# Reading a minibinder's interface with a nuclear transport factor 2 family protein

The starting design is a helical minibinder of 78 residues, set against a nuclear transport factor 2 family protein from a Gemmatimonadaceae bacterium. Nothing here is measured in a lab: structures are predicted, and each effect is judged by the prediction model's score for the interface.

Target sequence: MTTQTKEQELIETEQAFWDAMKSKDGNAAQELTDDGSIIVGAQGVSAIDRKSMARMTAEGKWELKEFSFNEKTRQVRFLTDDIAIVAYSVNERIVVEGKELQFDAHDSSVWIRRDGEWRCALHTESPAGDPFGRDKAPKK

Starting binder: SKKDDAEELIARLLLALNINGGDGFDFDEFYEYVAEQFGDSKDVLKIIYDSLKKYAEKNEVSPDLKELIKKLEELIKQ

Structure prediction before any mutation:
Amino acid sequence: MTTQTKEQELIETEQAFWDAMKSKDGNAAQELTDDGSIIVGAQGVSAIDRKSMARMTAEGKWELKEFSFNEKTRQVRFLTDDIAIVAYSVNERIVVEGKELQFDAHDSSVWIRRDGEWRCALHTESPAGDPFGRDKAPKK
Amino acid sequence: SKKDDAEELIARLLLALNINGGDGFDFDEFYEYVAEQFGDSKDVLKIIYDSLKKYAEKNEVSPDLKELIKKLEELIKQ
């Protein structure tokens, strides 16, 4: 088993979590989440258990419509065979209250392997640019 | 367009409201920006105002959001 094989597995695991969010697949999100996983974002710091992650994914108040990783920014670091970090820039398109919003963010995840399965222990998202979008080029 | 810009702007506030009720969101800066950019365009201001009124019909409203809605209403009436 090569380092590239382990790295590719982690990349695919991160992708699977975003796919679960996009498809509102609560069971998939639950399988990928460690109990007490920490979520950090512009709106705060919290801990979430697996059942709550499933519910948020399936019943969330906003919808992830598309995402695109900037693979040139991607970093993968294994601290141990069972603890890894993935970080990257991502573009997201979401719908909230019937209104579409597209933005860039900088994200990272800490993954821990338990009983042969990767589970996310920490996810951080930092929105890029101005919170009101004032730094974007004028639309025509 | 100004309408498209207003739609994107209100979507950002609605996202913050749906995540955690707007905790940590700078409502004063939001108002100042709306007034500066759209203050002379009542139809555009109503896009933002109506969206927030609709949110308020279905959700509890923080004091900060209540004040924003009031200030927008006043701006529209000028």

Helix 1 supplies much of the contact. Binder L14 lies against target V96, E97 and K99, binder L15 meets target W62 and I94, and binder I19 and N20 reach target Q43. Binder L9, R12, F25, E29, F30 and Y33 gather around F132, in a target loop. Salt bridges join binder E7, E8, E29 and K58 to target K99, K136, R134 and E97, respectively.

Each mutant is made from, and compared with, the best design so far, called the parent sequence. Below, residues belong to the binder unless marked as the target's.

## L9V/L15M/F30M/I47P

The L9V/L15M/F30M/I47P mutant is far inferior by the score and is dropped. It has no reliable predicted placement, so only the old contacts can be read: L9 and F30 against target F132, and L15 against target W62 and I94. I47 makes no lasting contact, but proline lacks a backbone amide hydrogen and may disrupt helix 3. Altered packing and a damaged fold are both plausible.

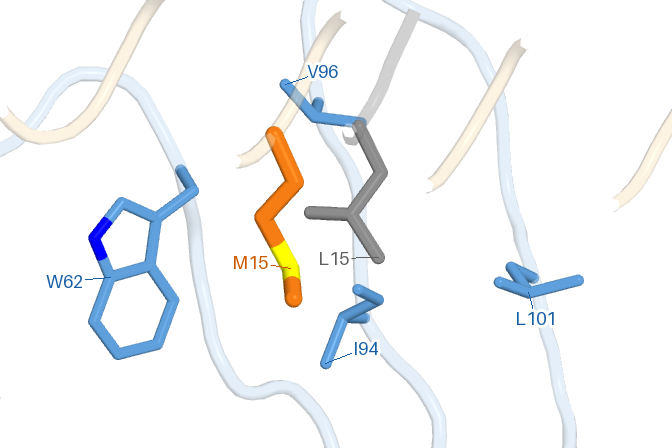
L15M is shown near target W62, I94, V96 and L101, with the old side chain gray, the new one orange and target residues blue. Here and below, any dashes link polar atoms that lie close in one sampled model; only those that persist from model to model count as bonds in the text.

## R12P/L14I/I19M/K58L

With R12P/L14I/I19M/K58L, the design underperforms badly in silico. No convincing complex emerges. In the parent sequence, R12 touches target L101 and F132 and hydrogen-bonds to the backbone of target P131. Proline cannot donate that bond and may bend helix 1. Leucine likewise cannot replace K58's salt bridge to target E97. The effects of the milder L14I and I19M cannot be separated from these.

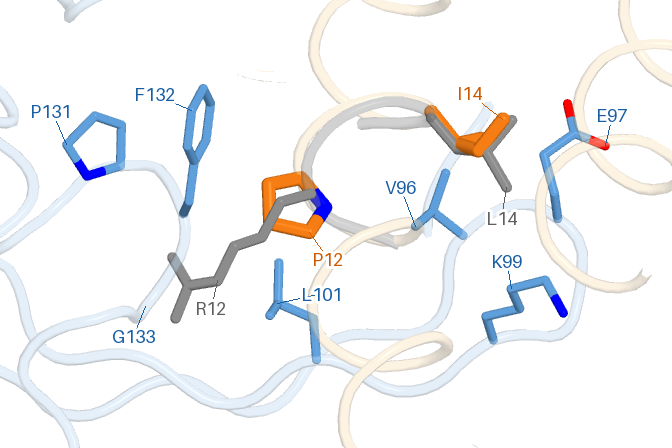
R12P and L14I are overlaid on the earlier pose, near target V96, E97, K99, L101, P131 and F132.

## E8A/L15Y/E29T/K58P

E8A/L15Y/E29T/K58P is inferior by a wide margin on the score. Its position on the target is uncertain. The mutations remove the charges that pair with target K136, R134 and E97, put proline in helix 3, and place a bulky phenol where L15 meets target W62 and I94. Any of these could contribute.

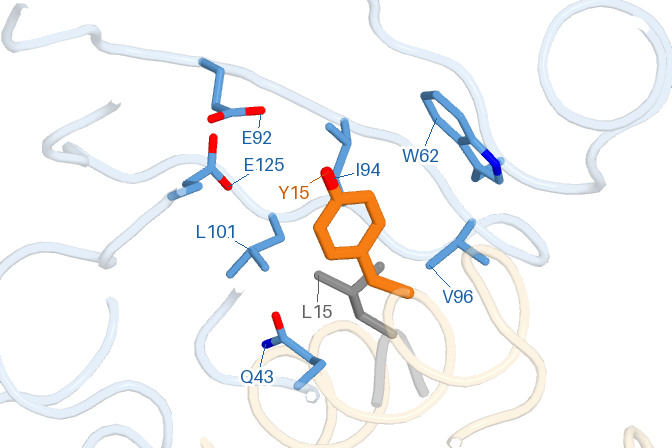
L15Y appears among target Q43, W62, I94, V96 and L101.

## E8D/F25Y/Q37E/E57D

The E8D/F25Y/Q37E/E57D mutant outperforms the start in silico and becomes the parent sequence. The shorter D8 gives up E8's salt bridge to target K136 in this structure and only grazes target L101, F132 and G133. Y25 keeps an aromatic ring against target F132, while Y33 loses its contact there. Positions 37 and 57 have no consistent partner before or after. These contacts do not explain the gain.

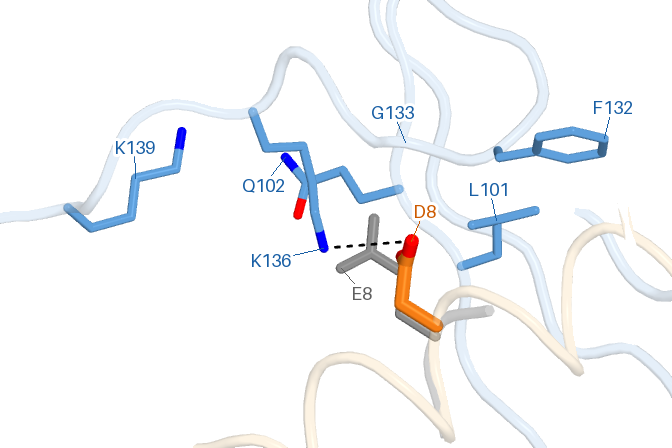
E8D is shown with target L101, F132, G133 and K136.

## D5A/L14F

D5A/L14F is superior by the score, and both mutations carry forward. In the parent sequence's structure, L14 touches target E97 and K99; the larger F14 also reaches target V96, plausibly burying more nonpolar surface. Position 5 trades a glancing contact with target K136 for light ones with target A137 and P138, and alanine may favor helix 1. Elsewhere, R12 gains a hydrogen bond to the backbone of target D130, Y55 meets target E97, and A11 leaves target K99. Neither mutation can be credited alone.

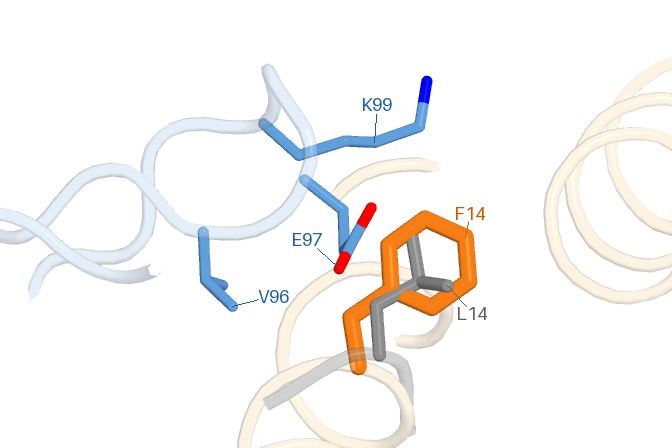
L14F is shown beside target V96, E97 and K99.

## E7D/L9S/Y25R/Y33M

Combining E7D/L9S/Y25R/Y33M gives a mutant that greatly underperforms in silico. The prediction settles on no dependable arrangement. L9 and Y25 normally lie against target F132, and serine and arginine probably make a poorer pocket for its ring. Shortening E7 may also strain its salt bridge to target K99, while Y33M removes the ring beside target R134.

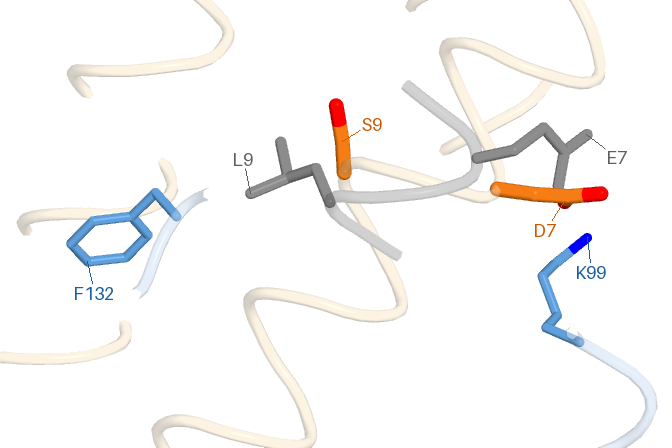
E7D and L9S are superimposed on the earlier pose, with target K99 and F132.

## K2F/I10D/L15V/Y25V

For K2F/I10D/L15V/Y25V, the score is inferior, so the parent sequence stays. D10 turns I10's contact with target K99 into a salt bridge, but E7 loses its own bridge to that lysine. V15 meets target V96 and L101 instead of target I94, V25 no longer holds target F132, and F2 loses a faint contact with target P138. F14 also leaves target V96, and N18 loses its hydrogen bond to target E97. The new charge pair seems too little to offset these losses.

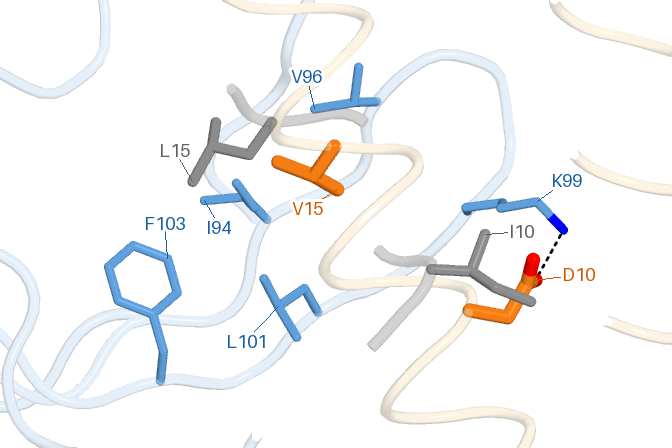
L15V and I10D are drawn with target I94, V96, K99 and L101.

## F30Y/Y33F/Y55M/K58Y

The F30Y/Y33F/Y55M/K58Y mutant underperforms severely in silico. Its docking is too uncertain to interpret. F30Y adds a hydroxyl beside target F132, and Y33F removes one beside target R134. Y55M and K58Y change helix 3's partners for target E97, eliminating the complementary charge. Even the conservative-looking ring swaps cannot be assumed harmless.

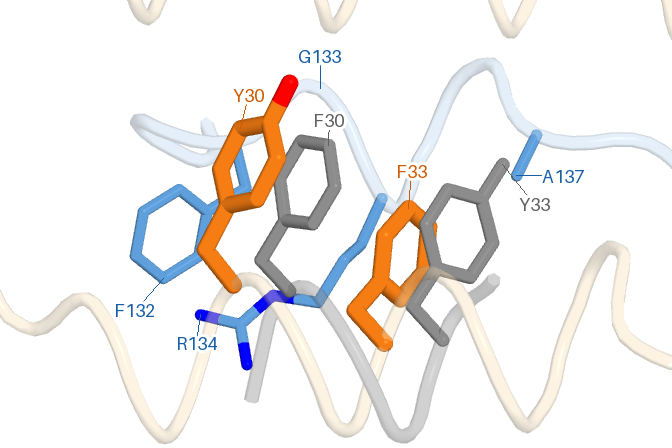
Y33F and F30Y appear near target F132, G133, R134 and A137.

## S1Q/L9V/I10K/L15I

S1Q/L9V/I10K/L15I proves far inferior by the score. No trustworthy complex is predicted. I10K puts a positive charge where isoleucine rests on target K99, inviting repulsion. L9V and L15I bring beta-branched side chains, which suit helices less well than leucine, to the contacts with target F132 and I94. S1 only brushes target P138, making it a less obvious cause.

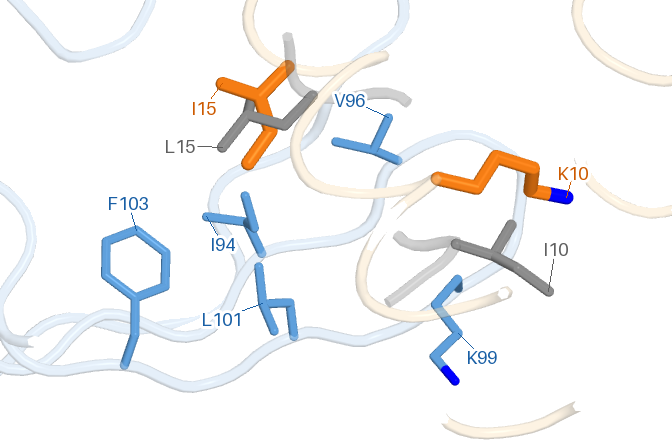
L15I and I10K are shown with target I94, V96, K99 and L101.

## L15F/I19L/E29N/K58W

With L15F/I19L/E29N/K58W, the binder underperforms by a large margin in silico. F15 actually reaches further than L15, adding target W62, L101 and F103 to the contact with target I94, and L19 stays on target Q43. However, N29 keeps target F132 without the salt bridge to target R134, and W58 loses the bridge to target E97. The lost charge pairs may outweigh the added packing, or the ring may crowd its site.

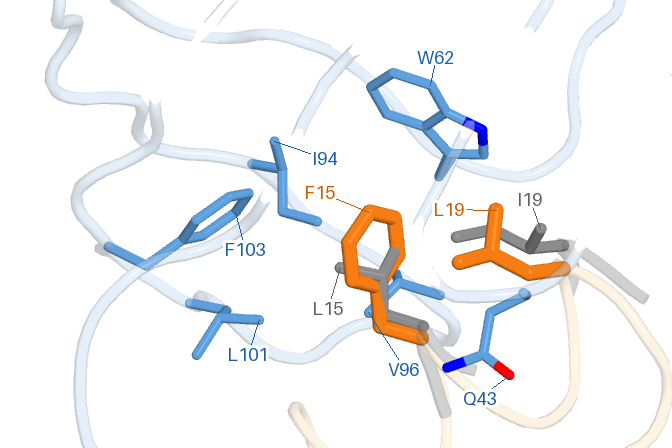
L15F and I19L are drawn among target Q43, W62, I94, L101 and F103.

## K2R/N18V/S51D/E67N

The K2R/N18V/S51D/E67N mutant is superior by the score and takes over as the parent sequence. Where S51 only grazes target K99, D51 forms a salt bridge from helix 3. V18 gives up the hydrogen bond to target E97 but stays against target K61 and V96, whose hydrocarbon portions may suit valine. R2 sits more firmly on target P138, though near the like charge of target K140. Position 67 remains out of contact. D51 and V18 are plausible contributors, but neither is tested alone.

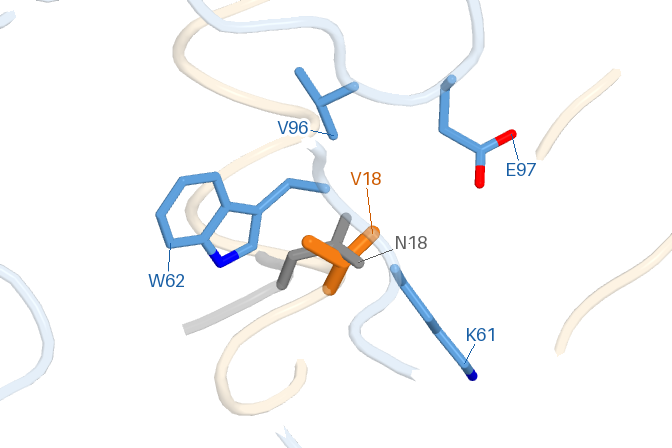
N18V is shown with target K61, W62, V96 and E97.

## K3E/I19M

K3E/I19M is about level with the parent sequence by the score and is not kept. Position 3 has no regular partner with either charge, and position 19 moves from target Q43 to target W62. This suggests some tolerance at this end of helix 1, although opposing effects could cancel.

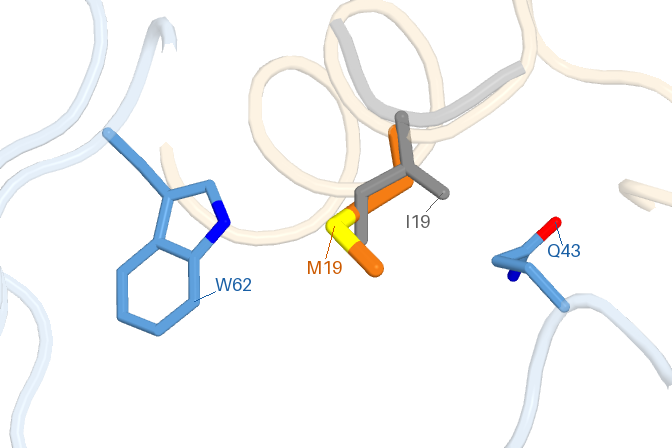
I19M appears beside target Q43 and W62.

## Y25K/Y33D

The Y25K/Y33D pair heavily underperforms in silico. K25 loses tyrosine's contact with target F132, and the binder shifts. D33 touches target F132 and forms a salt bridge with target R134, while D8 and V18 gain target L101 and W62, respectively. R12 moves onto target P131, losing target F132 and G133 and its hydrogen bond to target D130. The new contacts apparently cannot compensate for disturbing the pocket around the target's phenylalanine.

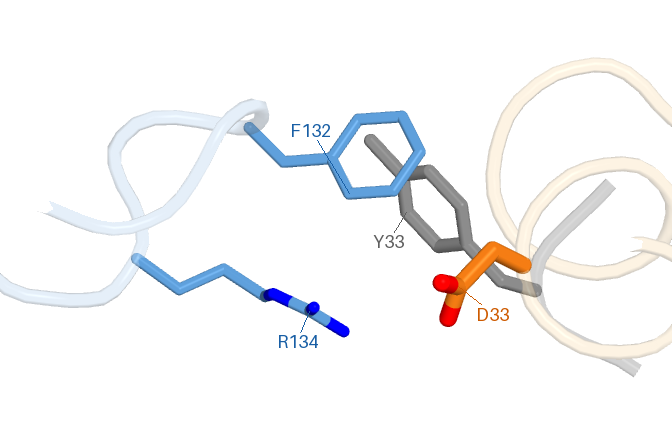
Y33D is shown with target F132 and R134, with the old binder overlaid on the new pose.

## R2M/V18M/I19F/Y25W

R2M/V18M/I19F/Y25W is far inferior to the parent sequence by the score. M2 loosens the contact with target P138, and M18 swaps target K61 for W62 while keeping target V96. F19 and W25 retain target Q43 and F132, respectively, and A11 gains target K99. The bulkier side chains may fit less well, but the contacts do not explain so large a drop.

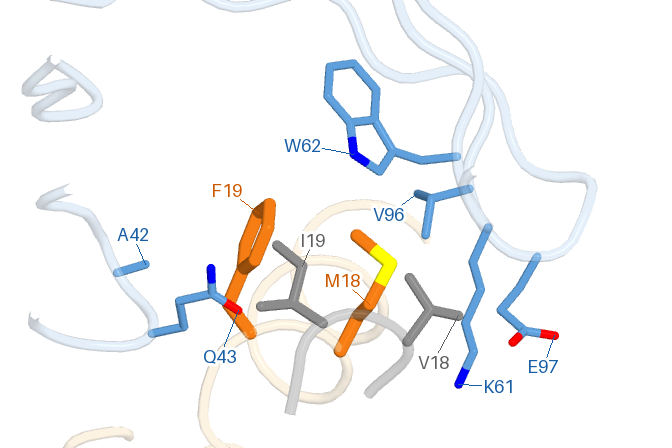
V18M and I19F are drawn near target Q43, K61, W62 and V96.

## D8Q/Y33W/E37Y/D51Y

Carrying D8Q/Y33W/E37Y/D51Y, the mutant underperforms drastically in silico. It cannot be placed with confidence. In the current parent sequence, D8 and D51 form salt bridges with target K136 and K99, which neutral replacements cannot keep. Y33 and E37 lie against target R134 and A137, where larger side chains might crowd the interface.

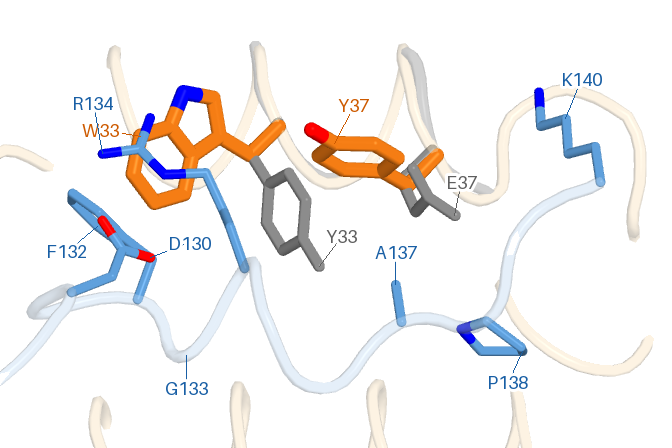
Y33W and E37Y are overlaid on the earlier pose, near target F132, R134, A137 and K140.

## F14L/V18A/E37M/D64S

The F14L/V18A/E37M/D64S mutant is inferior by the score and is set aside. L14 keeps target V96 and E97 but loses target K99, while A18 keeps target K61 but loses target V96. Position 37 moves from target A137 to target K140, and position 64 stays out of contact. Thinner packing along helix 1 is a reasonable explanation.

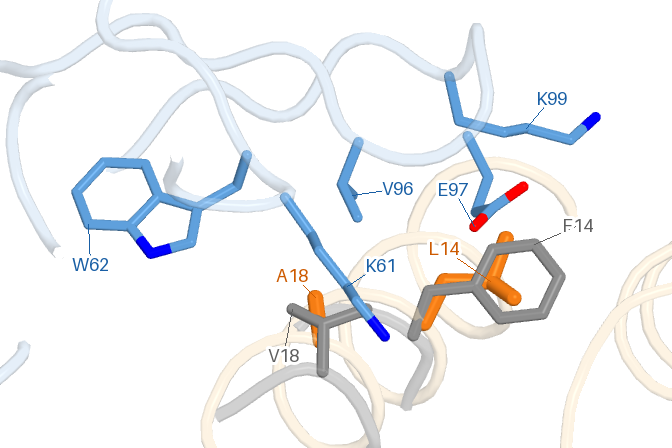
F14L and V18A are shown with target K61, W62, V96, E97 and K99.

## What this target wants from a binder

The best design is the K2R/N18V/S51D/E67N mutant, which also inherits E8D/F25Y/Q37E/E57D and D5A/L14F. It far outperforms the start in silico, and its interface is predicted with confidence.

Final binder: SRKDAAEDLIARLFLALVINGGDGYDFDEFYEYVAEEFGDSKDVLKIIYDDLKKYADKNEVSPDLKNLIKKLEELIKQ

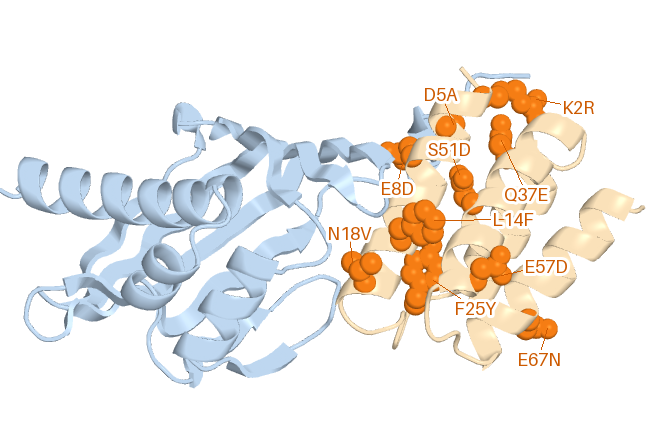
The whole final complex shows the target in pale blue and the binder in pale orange, with side chains that differ from the start as orange spheres.

Because mutations always come in groups, preferences at single positions are inferences. The predictions favor a largely nonpolar pocket for target F132, built from L9, F30 and phenylalanine or tyrosine at 25. Beside it, R12 hydrogen-bonds to the target's loop backbone and Y33 lies against target R134. Along helix 1, they favor hydrophobic side chains of matched size: F14 and V18 on target V96, and L15 on target W62 and I94. N20 bonds to the backbone of target Q43, while position 19 appears to accept isoleucine or methionine.

Around these patches, the predictions favor complementary charges: acids at 7 and 51 for target K99, at 8 for target K136 and at 29 for target R134, and lysine at 58 for target E97. They disfavor mutants that neutralize these charges, put proline in a helix, replace L15, or strip the nonpolar lining from around target F132.